Biochemist: The target is a DUF1818 domain-containing protein from Synechococcales: MQAEGAGWRLAVDPSRDGYQALIGGEGWAIELSLEELASLSALCVRLQEQHLAIADQLMAEEVIEIALERGPWWLELSGDRERWGLRFVLSSPNGRGAEGMWQPPASGELCLALAKAGSF

The starting antibody Fv, numbered sequentially along each chain, is: VH: QVQLVQSGAEVKKPGASVKVSCKAFGYTFTVPLMHWVRQAPGQGLEWVGWIEPKSGETNYAQKFQGRVTMTRDTSISTAYMELSRLRSDDTAVYYCARGIFNFSRLAIWGQGTMVTVSS VL: DIQMTQSPSSVSASVGDRVTIACRASESVRFSLNWYQQRPGKAPQLLIYAIKFLKSGVPSRFSGSGSGTDFTLTINSLQPEDFATYYCQQDRSYPLTFGGGTKLEIK

Computed backbone of the complex, before any changes:
């Protein structure tokens, strides 16, 4: 499975040994295990749910920040009622680490792609 | 612009109470938690507690349980902290500070309110 | 409660120096480690959150690092406006706790 857009990409091959997934942005990519990918996908869903629960209470230009942890991930959603970005830190138990971000609209497009990848 | 504006300095005698106010501007007062932090002269920072403005729910550091009361008035976007049975070691600058939705990094601080307790 | 221990308690340095400040938590705080700068007579200001992310407007000479229980704030090429007191703080669990502070003085 492969999907990409401006400023983001996602690849998943369950048959690979080691790291079955790849996520990335402009000029960068990191390999993930399926477990790491599933945790990231779950965080994206939870952050969007929390953002949706408060978005209509915000003033039009008001920025909100929402952060969550799950497994090896720290993930933050930052933006207004309609447009938001994502920022992450990955810190796996084996010492492998990464950090990065997606600006809107890449952030939302990646979240959608992650949800589709998990539905298979 | 996001801003927190606190009430003015207070001088109190031991055994009295003090109530400090913190008015919020430029954001939806009911969404993030409001924290209170104090700093004795020449000392470090000490967390007093938080209030959730929407519900009025509070969480106090054990040291202040029974002496502190945090309240708010959402119609004027104002939080309050009341500390009773004051003693000389309550002399400090009291700050209100806003967290983010589900982490308590304190991104926005009030200017501080000096409370002096002396006999 | 999670105890936060800072070292050193004070440091003297010159403009242009590189300064490091250590912070240790009594148990893992994972990503929940923040740094504040406090200039004399002013409220603290958030400098770094989630170990390493600079708050908007913070100069790139500031950096944070570490994991779990051991964390470092680094200031590269110290500037006159950097002479202040620095606090680490954990937001993993309540009560929120701060380090004892590190006073950075000009020498």
């Amino acid at each position: 499975m492969q999907a990409e857009g401006a400023g983001w990409r996602l690849a998943v091959d369950p048959s690979r040994d080691g790291y079955q997934a790849l996520i990335g942005g402009e000029g960068w990519a990191i390999e993930l295990s399926l477990e790491e990918l599933a945790s990231l996908s779950a965080l994206c869903v939870r952050l969007q749910e929390q953002h949706l629960a408060i978005a209509d209470q915000l003033m039009a230009e008001e920025v909100i920040e929402i952060a969550l942890e799950r497994g090896p991930w720290w993930l933050e959603l930052s933006g207004d009622r309609e447009r938001w970005g994502l920022r992450f830190v990955l810190s796996s138990p084996n010492g492998r680490g990464a950090e990065g971000m997606w600006q809107p609209p890449a952030s939302g497009e990646l979240c959608l792609a992650l949800a589709k990848a998990g539905s298979f | 612009q996001v801003q927190l504006v606190q009430s003015g300095a207070e001088v109190k005698k031991p055994g009295a109470s003090v109530k400090v106010s913190c008015k919020a501007f430029g954001y939806t007062f009911t969404v993030p938690l409001m924290h209170w932090v104090r700093q004795a002269p020449g000392q470090g920072l000490e967390w007093v507690g938080w209030i959730e403005p929407k519900s009025g729910e509070t969480n106090y550091a054990q040291k202040f349980q029974g002496r502190v009361t945090m309240t708010r008035d959402t119609s004027i976007s104002t939080a309050y902290m009341e500390l009773s049975r004051l003693r000389s070691d309550d002399t400090a600058v009291y700050y209100c500070a806003r967290g983010i939705f589900n982490f308590s990094r304190l991104a926005i601080w009030g200017q501080g309110t000096m409370v002096t307790v002396s006999s | 409660d999670i105890q936060m221990t800072q070292s050193p308690s004070s440091v003297s340095a010159s403009v242009g120096d590189r300064v490091t400040i250590a912070c240790r938590a009594s148990e893992s705080v994972r990503f929940s480690l923040n740094w504040y700068q406090q200039r004399p007579g002013k409220a603290p200001q958030l400098l770094i959150y989630a170990i390493k992310f600079l708050k908007s407007g913070v100069p790139s000479r500031f950096s944070g690092s570490g994991s779990g229980t051991d964390f470092t704030l680094t200031i590269n090429s110290l500037q006159p406006e950097d002479f202040a007191t620095y606090y680490c703080q954990q937001d993993r669990s309540y009560p929120l706790t701060f380090g004892g502070g590190t006073k950075l003085e000009i020498k």

Structural biologist: All structures and binding effects here are predictions, not measurements.

Biochemist: Should I expect heavy-chain I100->N with N102->L to boost binding?

Structural biologist: No, expect a steep decline. In CDR-H3, I100 rests against target E65, while N102 hydrogen-bonds to target Q50 and the A67 backbone. Leucine's side chain cannot form such bonds, but the variant has no reliable placement, and neither mutation can be singled out.

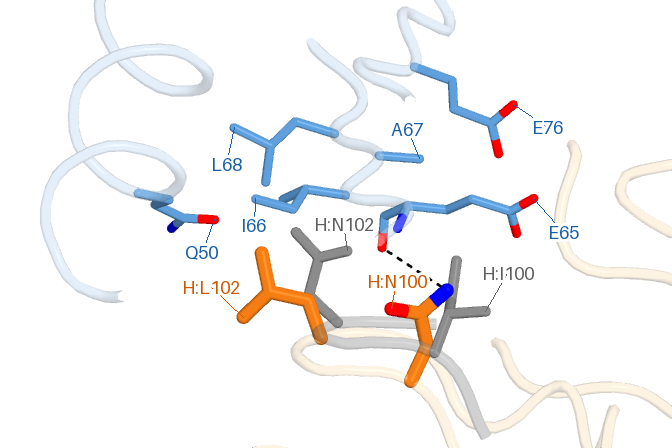
Heavy-chain I100->N and N102->L near target Q50, E65 and A67, with old side chains gray, new ones orange and target residues blue. These views use one predicted model apiece and draw its polar contacts as dashes; only those that persist from model to model count as bonds in the text.

Biochemist: How would heavy-chain N102->G with light-chain F31->G change engagement with the target?

Structural biologist: Predicted engagement weakens greatly. Glycine removes both N102's hydrogen-bonding amide and the CDR-L1 ring lying against target E69, W73, W74, V89 and S91. Either loss could matter, and the new arrangement is uncertain.

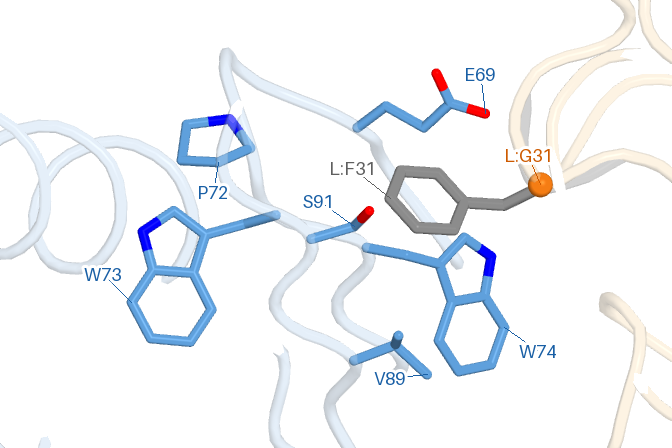
Light-chain F31->G, overlaid on the earlier pose, near target E69, W73, W74 and V89.

Biochemist: What does heavy-chain R105->H do to binding?

Structural biologist: It sharply weakens predicted binding. This CDR-H3 arginine forms salt bridges with target E65 and E76. Histidine is shorter and mostly neutral, so it probably cannot replace them, though no dependable structure emerges.

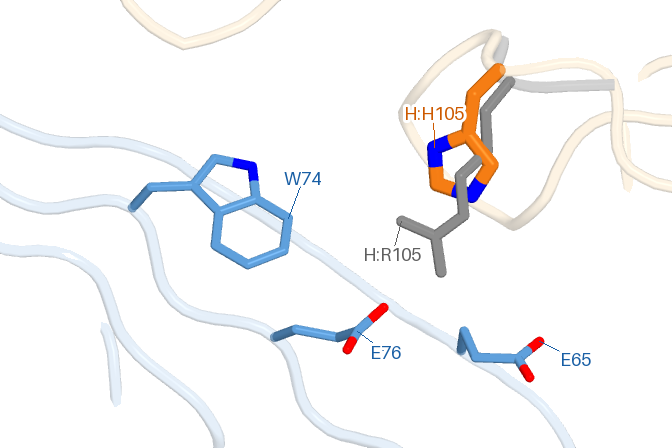
Heavy-chain R105->H near target E65, W74 and E76.

Biochemist: Does heavy-chain G26->V with light-chain F53->N weaken binding?

Structural biologist: Yes, severely, in the prediction. G26 in CDR-H1 only grazes target M59, whereas F53 in CDR-L2 covers target W74, R87 and V89. Losing that ring is a plausible cause, but the mutations come together and their new contacts are unresolved.

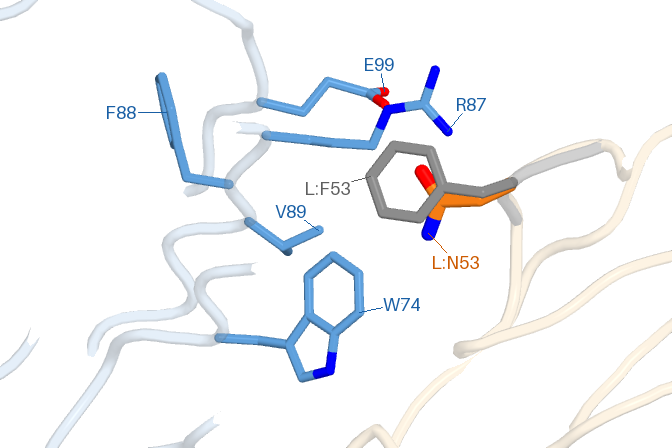
Light-chain F53->N, overlaid on the earlier pose, near target W74, R87 and V89.

Biochemist: Does light-chain S32->N reduce affinity?

Structural biologist: Yes, computed affinity seems to fall a long way. This CDR-L1 serine hardly reaches target E69, and the variant cannot be placed reliably, so contacts don't explain the drop. Perhaps the larger asparagine lacks room.

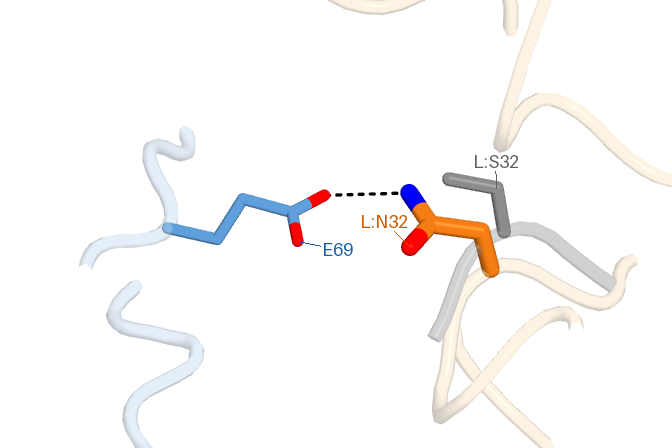
Light-chain S32->N beside target E69.

Biochemist: Does heavy-chain I100->N alone make the antibody stickier?

Structural biologist: Yes, it is predicted to be stickier, and becomes the running best. Where isoleucine merely leans on target E65, asparagine hydrogen-bonds to it, apparently suiting this polar spot. That points to heavy-chain N102->L as the likely problem in the earlier pair.

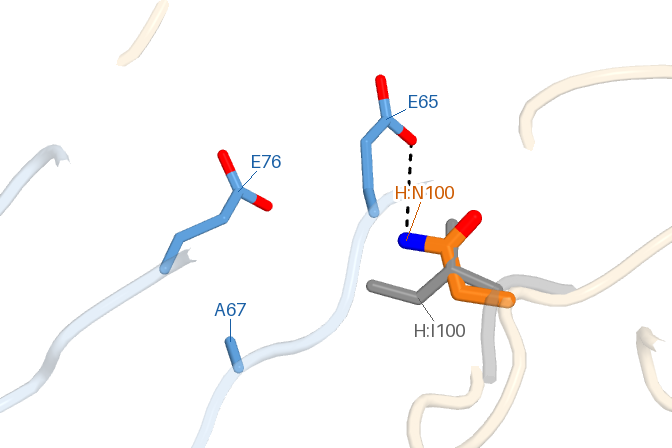
Heavy-chain I100->N near target E65, A67 and E76.

Biochemist: Should I expect adding heavy-chain F101->I to boost binding?

Structural biologist: No, expect little change, so the running best stands. In CDR-H3, phenylalanine contacts target Q50, I54 and I66, while isoleucine contacts I64 and I66. Heavy-chain N102 also gains contact with target L68. One hydrophobic arrangement seems to substitute for another.

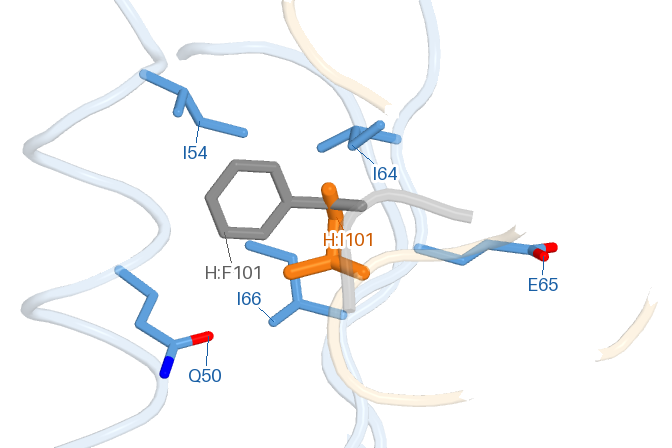
Heavy-chain F101->I near target Q50, I54, I64 and I66.

Biochemist: How would heavy-chain T28->V with F103->E change engagement?

Structural biologist: Modelled engagement is much weaker. In CDR-H1, valine touches target L58 and keeps a backbone hydrogen bond to target E62, but loses threonine's side-chain bonds to E62 and the Q57 backbone. In CDR-H3, glutamate trades packing against target A67 for a hydrogen bond to W74. Losing the hydroxyl may be costly, but the two effects aren't separated.

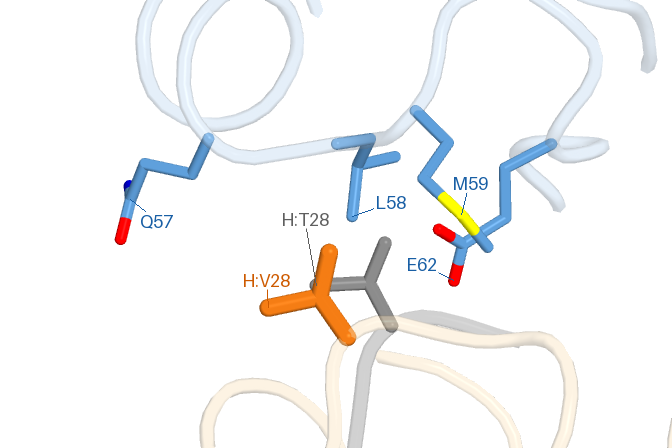
Heavy-chain T28->V near target Q57, L58 and E62.

Biochemist: What does heavy-chain Y27->K with K54->H do to binding?

Structural biologist: Predicted binding drops steeply. Y27 in CDR-H1 only brushes target M59 and E62, as K54 in CDR-H2 does target Q57. With such light contacts and no trustworthy model of the variant, the cause is unclear.

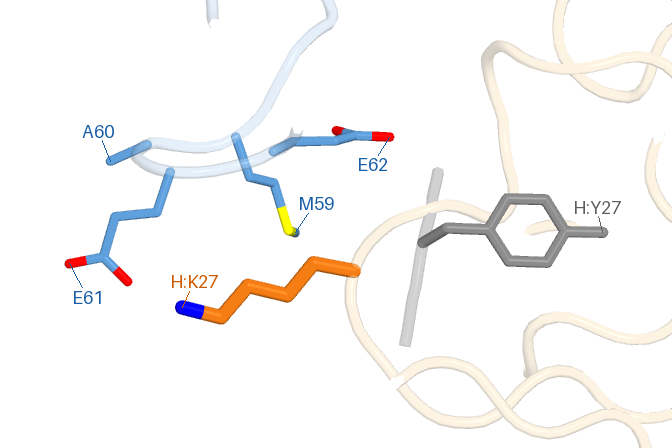
Heavy-chain Y27->K near target M59 and E62.

Biochemist: Does heavy-chain P32->F weaken binding?

Structural biologist: No, it strengthens predicted binding and joins I100->N in the running best. This CDR-H1 proline has no consistent target contact, whereas phenylalanine reaches target I64, plausibly burying more hydrophobic surface. Heavy-chain V31 gains contact with target L58, and heavy-chain F103 with target E65 and I66. In exchange, heavy-chain T28 loses its bond to target Q57, and heavy-chain F101 leaves target Q50.

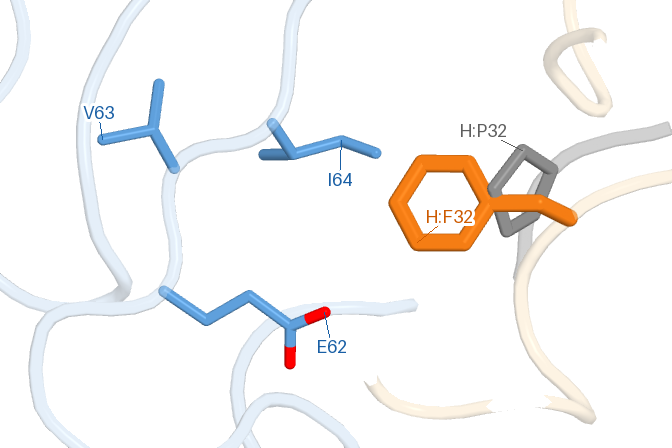
Heavy-chain P32->F near target E62, V63 and I64.

Biochemist: Does light-chain F53->N by itself reduce affinity?

Structural biologist: Yes, predicted affinity seems far lower. Asparagine only skims target W74 and R87 and loses V89, while light-chain Y49 loses its hydrogen bond to target R87. Heavy-chain contacts gained elsewhere apparently can't compensate, suggesting that this patch needs the ring's broad surface.

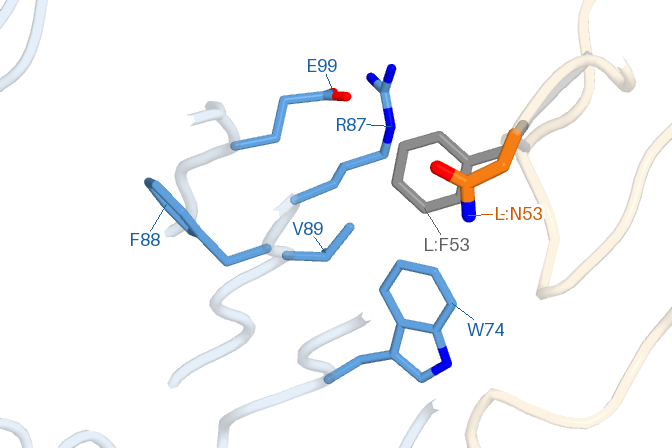
Light-chain F53->N near target W74, R87 and V89.

Biochemist: Does heavy-chain F101->I with F103->D make the antibody stickier?

Structural biologist: Yes, it is modelled as stickier, and both mutations enter the running best. Isoleucine keeps target I66 but loses I64. Aspartate scarcely meets target A67, where phenylalanine lay across E65, I66 and A67. Among other shifts, heavy-chain T28 regains its bond to target Q57 as heavy-chain K54 loses its own, and heavy-chain N102 moves from target I66 to L68.

These mixed changes don't clearly explain the gain. F101->I alone is neutral, but in a design lacking P32->F, so F103->D can't take sole credit.

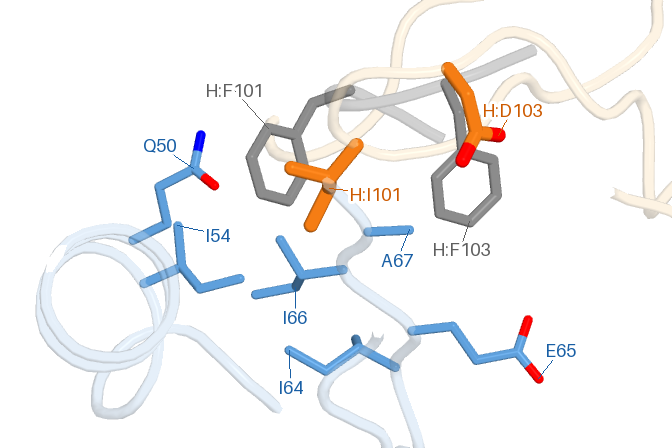
Heavy-chain F101->I and F103->D near target I64, E65, I66 and A67.

Biochemist: Should I expect light-chain Y49->F to boost binding?

Structural biologist: No, expect about the same, and the running best keeps tyrosine. At this framework position, phenylalanine still lies against target W74 but gives up hydrogen bonds to E76 and R87. Light-chain K52 gains packing against target E99. The hydroxyl appears dispensable.

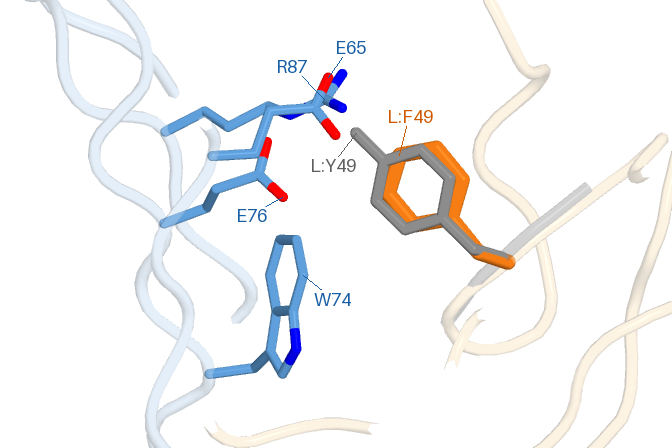
Light-chain Y49->F near target W74, E76 and R87.

Biochemist: How would heavy-chain R105->Y with light-chain A50->D change engagement?

Structural biologist: It is predicted to weaken engagement drastically, leaving the bound arrangement uncertain. Tyrosine cannot make arginine's salt bridges to target E65 and E76, and aspartate puts a charge where the small CDR-L2 alanine meets target W74. Both could contribute.

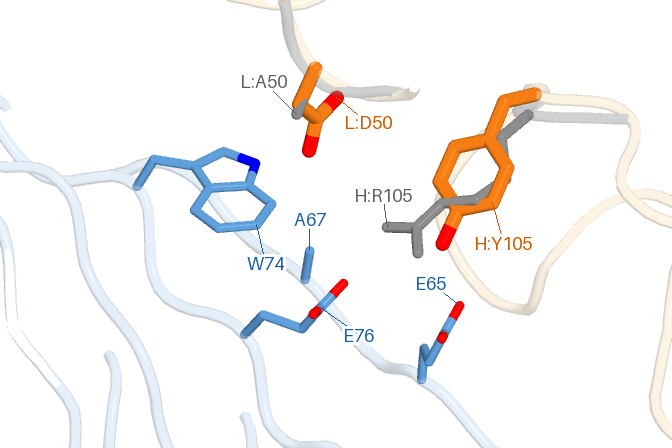
Heavy-chain R105->Y and light-chain A50->D, overlaid on the earlier pose, near target E65, W74 and E76.

Biochemist: Which variant ranks highest overall?

Structural biologist: The one carrying heavy-chain P32->F, I100->N, F101->I and F103->D. It has a confidently modelled interface and is predicted to bind far better than the start: VH: QVQLVQSGAEVKKPGASVKVSCKAFGYTFTVFLMHWVRQAPGQGLEWVGWIEPKSGETNYAQKFQGRVTMTRDTSISTAYMELSRLRSDDTAVYYCARGNINDSRLAIWGQGTMVTVSS VL: DIQMTQSPSSVSASVGDRVTIACRASESVRFSLNWYQQRPGKAPQLLIYAIKFLKSGVPSRFSGSGSGTDFTLTINSLQPEDFATYYCQQDRSYPLTFGGGTKLEIK

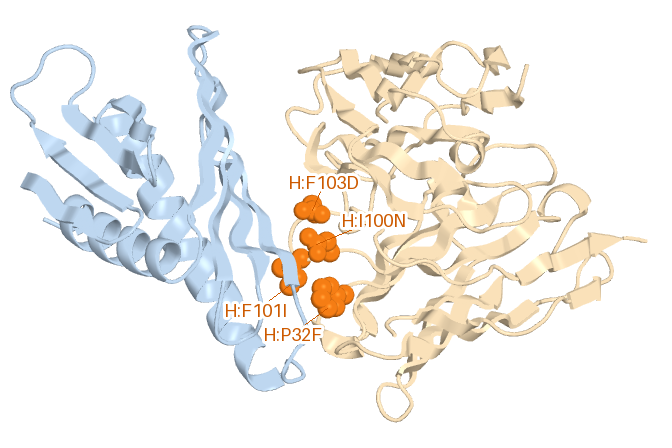
The final complex, with the target pale blue, the antibody pale orange and side chains differing from the start as orange spheres.

Biochemist: So what does this target want from a binder?

Structural biologist: Along the target strand from I64 to E69, the predictions favor hydrogen-bonding asparagines at heavy-chain 100 and 102, a hydrophobic residue between them, and heavy-chain R105 pairing with target E65 and E76. Heavy-chain 103 need not be aromatic, at least alongside I101. They also favor heavy-chain F32, although its contact with target I64 is not evident in the final model. Heavy-chain T28 supplies hydrogen bonds to target Q57 and E62.

Around target W74, the favored design uses light-chain rings at 31, 49 and 53 and a small alanine at 50, with the clearest evidence for F53. Light-chain R30 and R92 pair with target E69, and light-chain K52 with target E99, though no variant tests them.

The predictions argue against heavy-chain R105->H and light-chain S32->N and F53->N. They also disfavor replacing heavy-chain Y27, T28, K54 or N102, or light-chain F31 or A50, but that evidence comes only from paired mutations.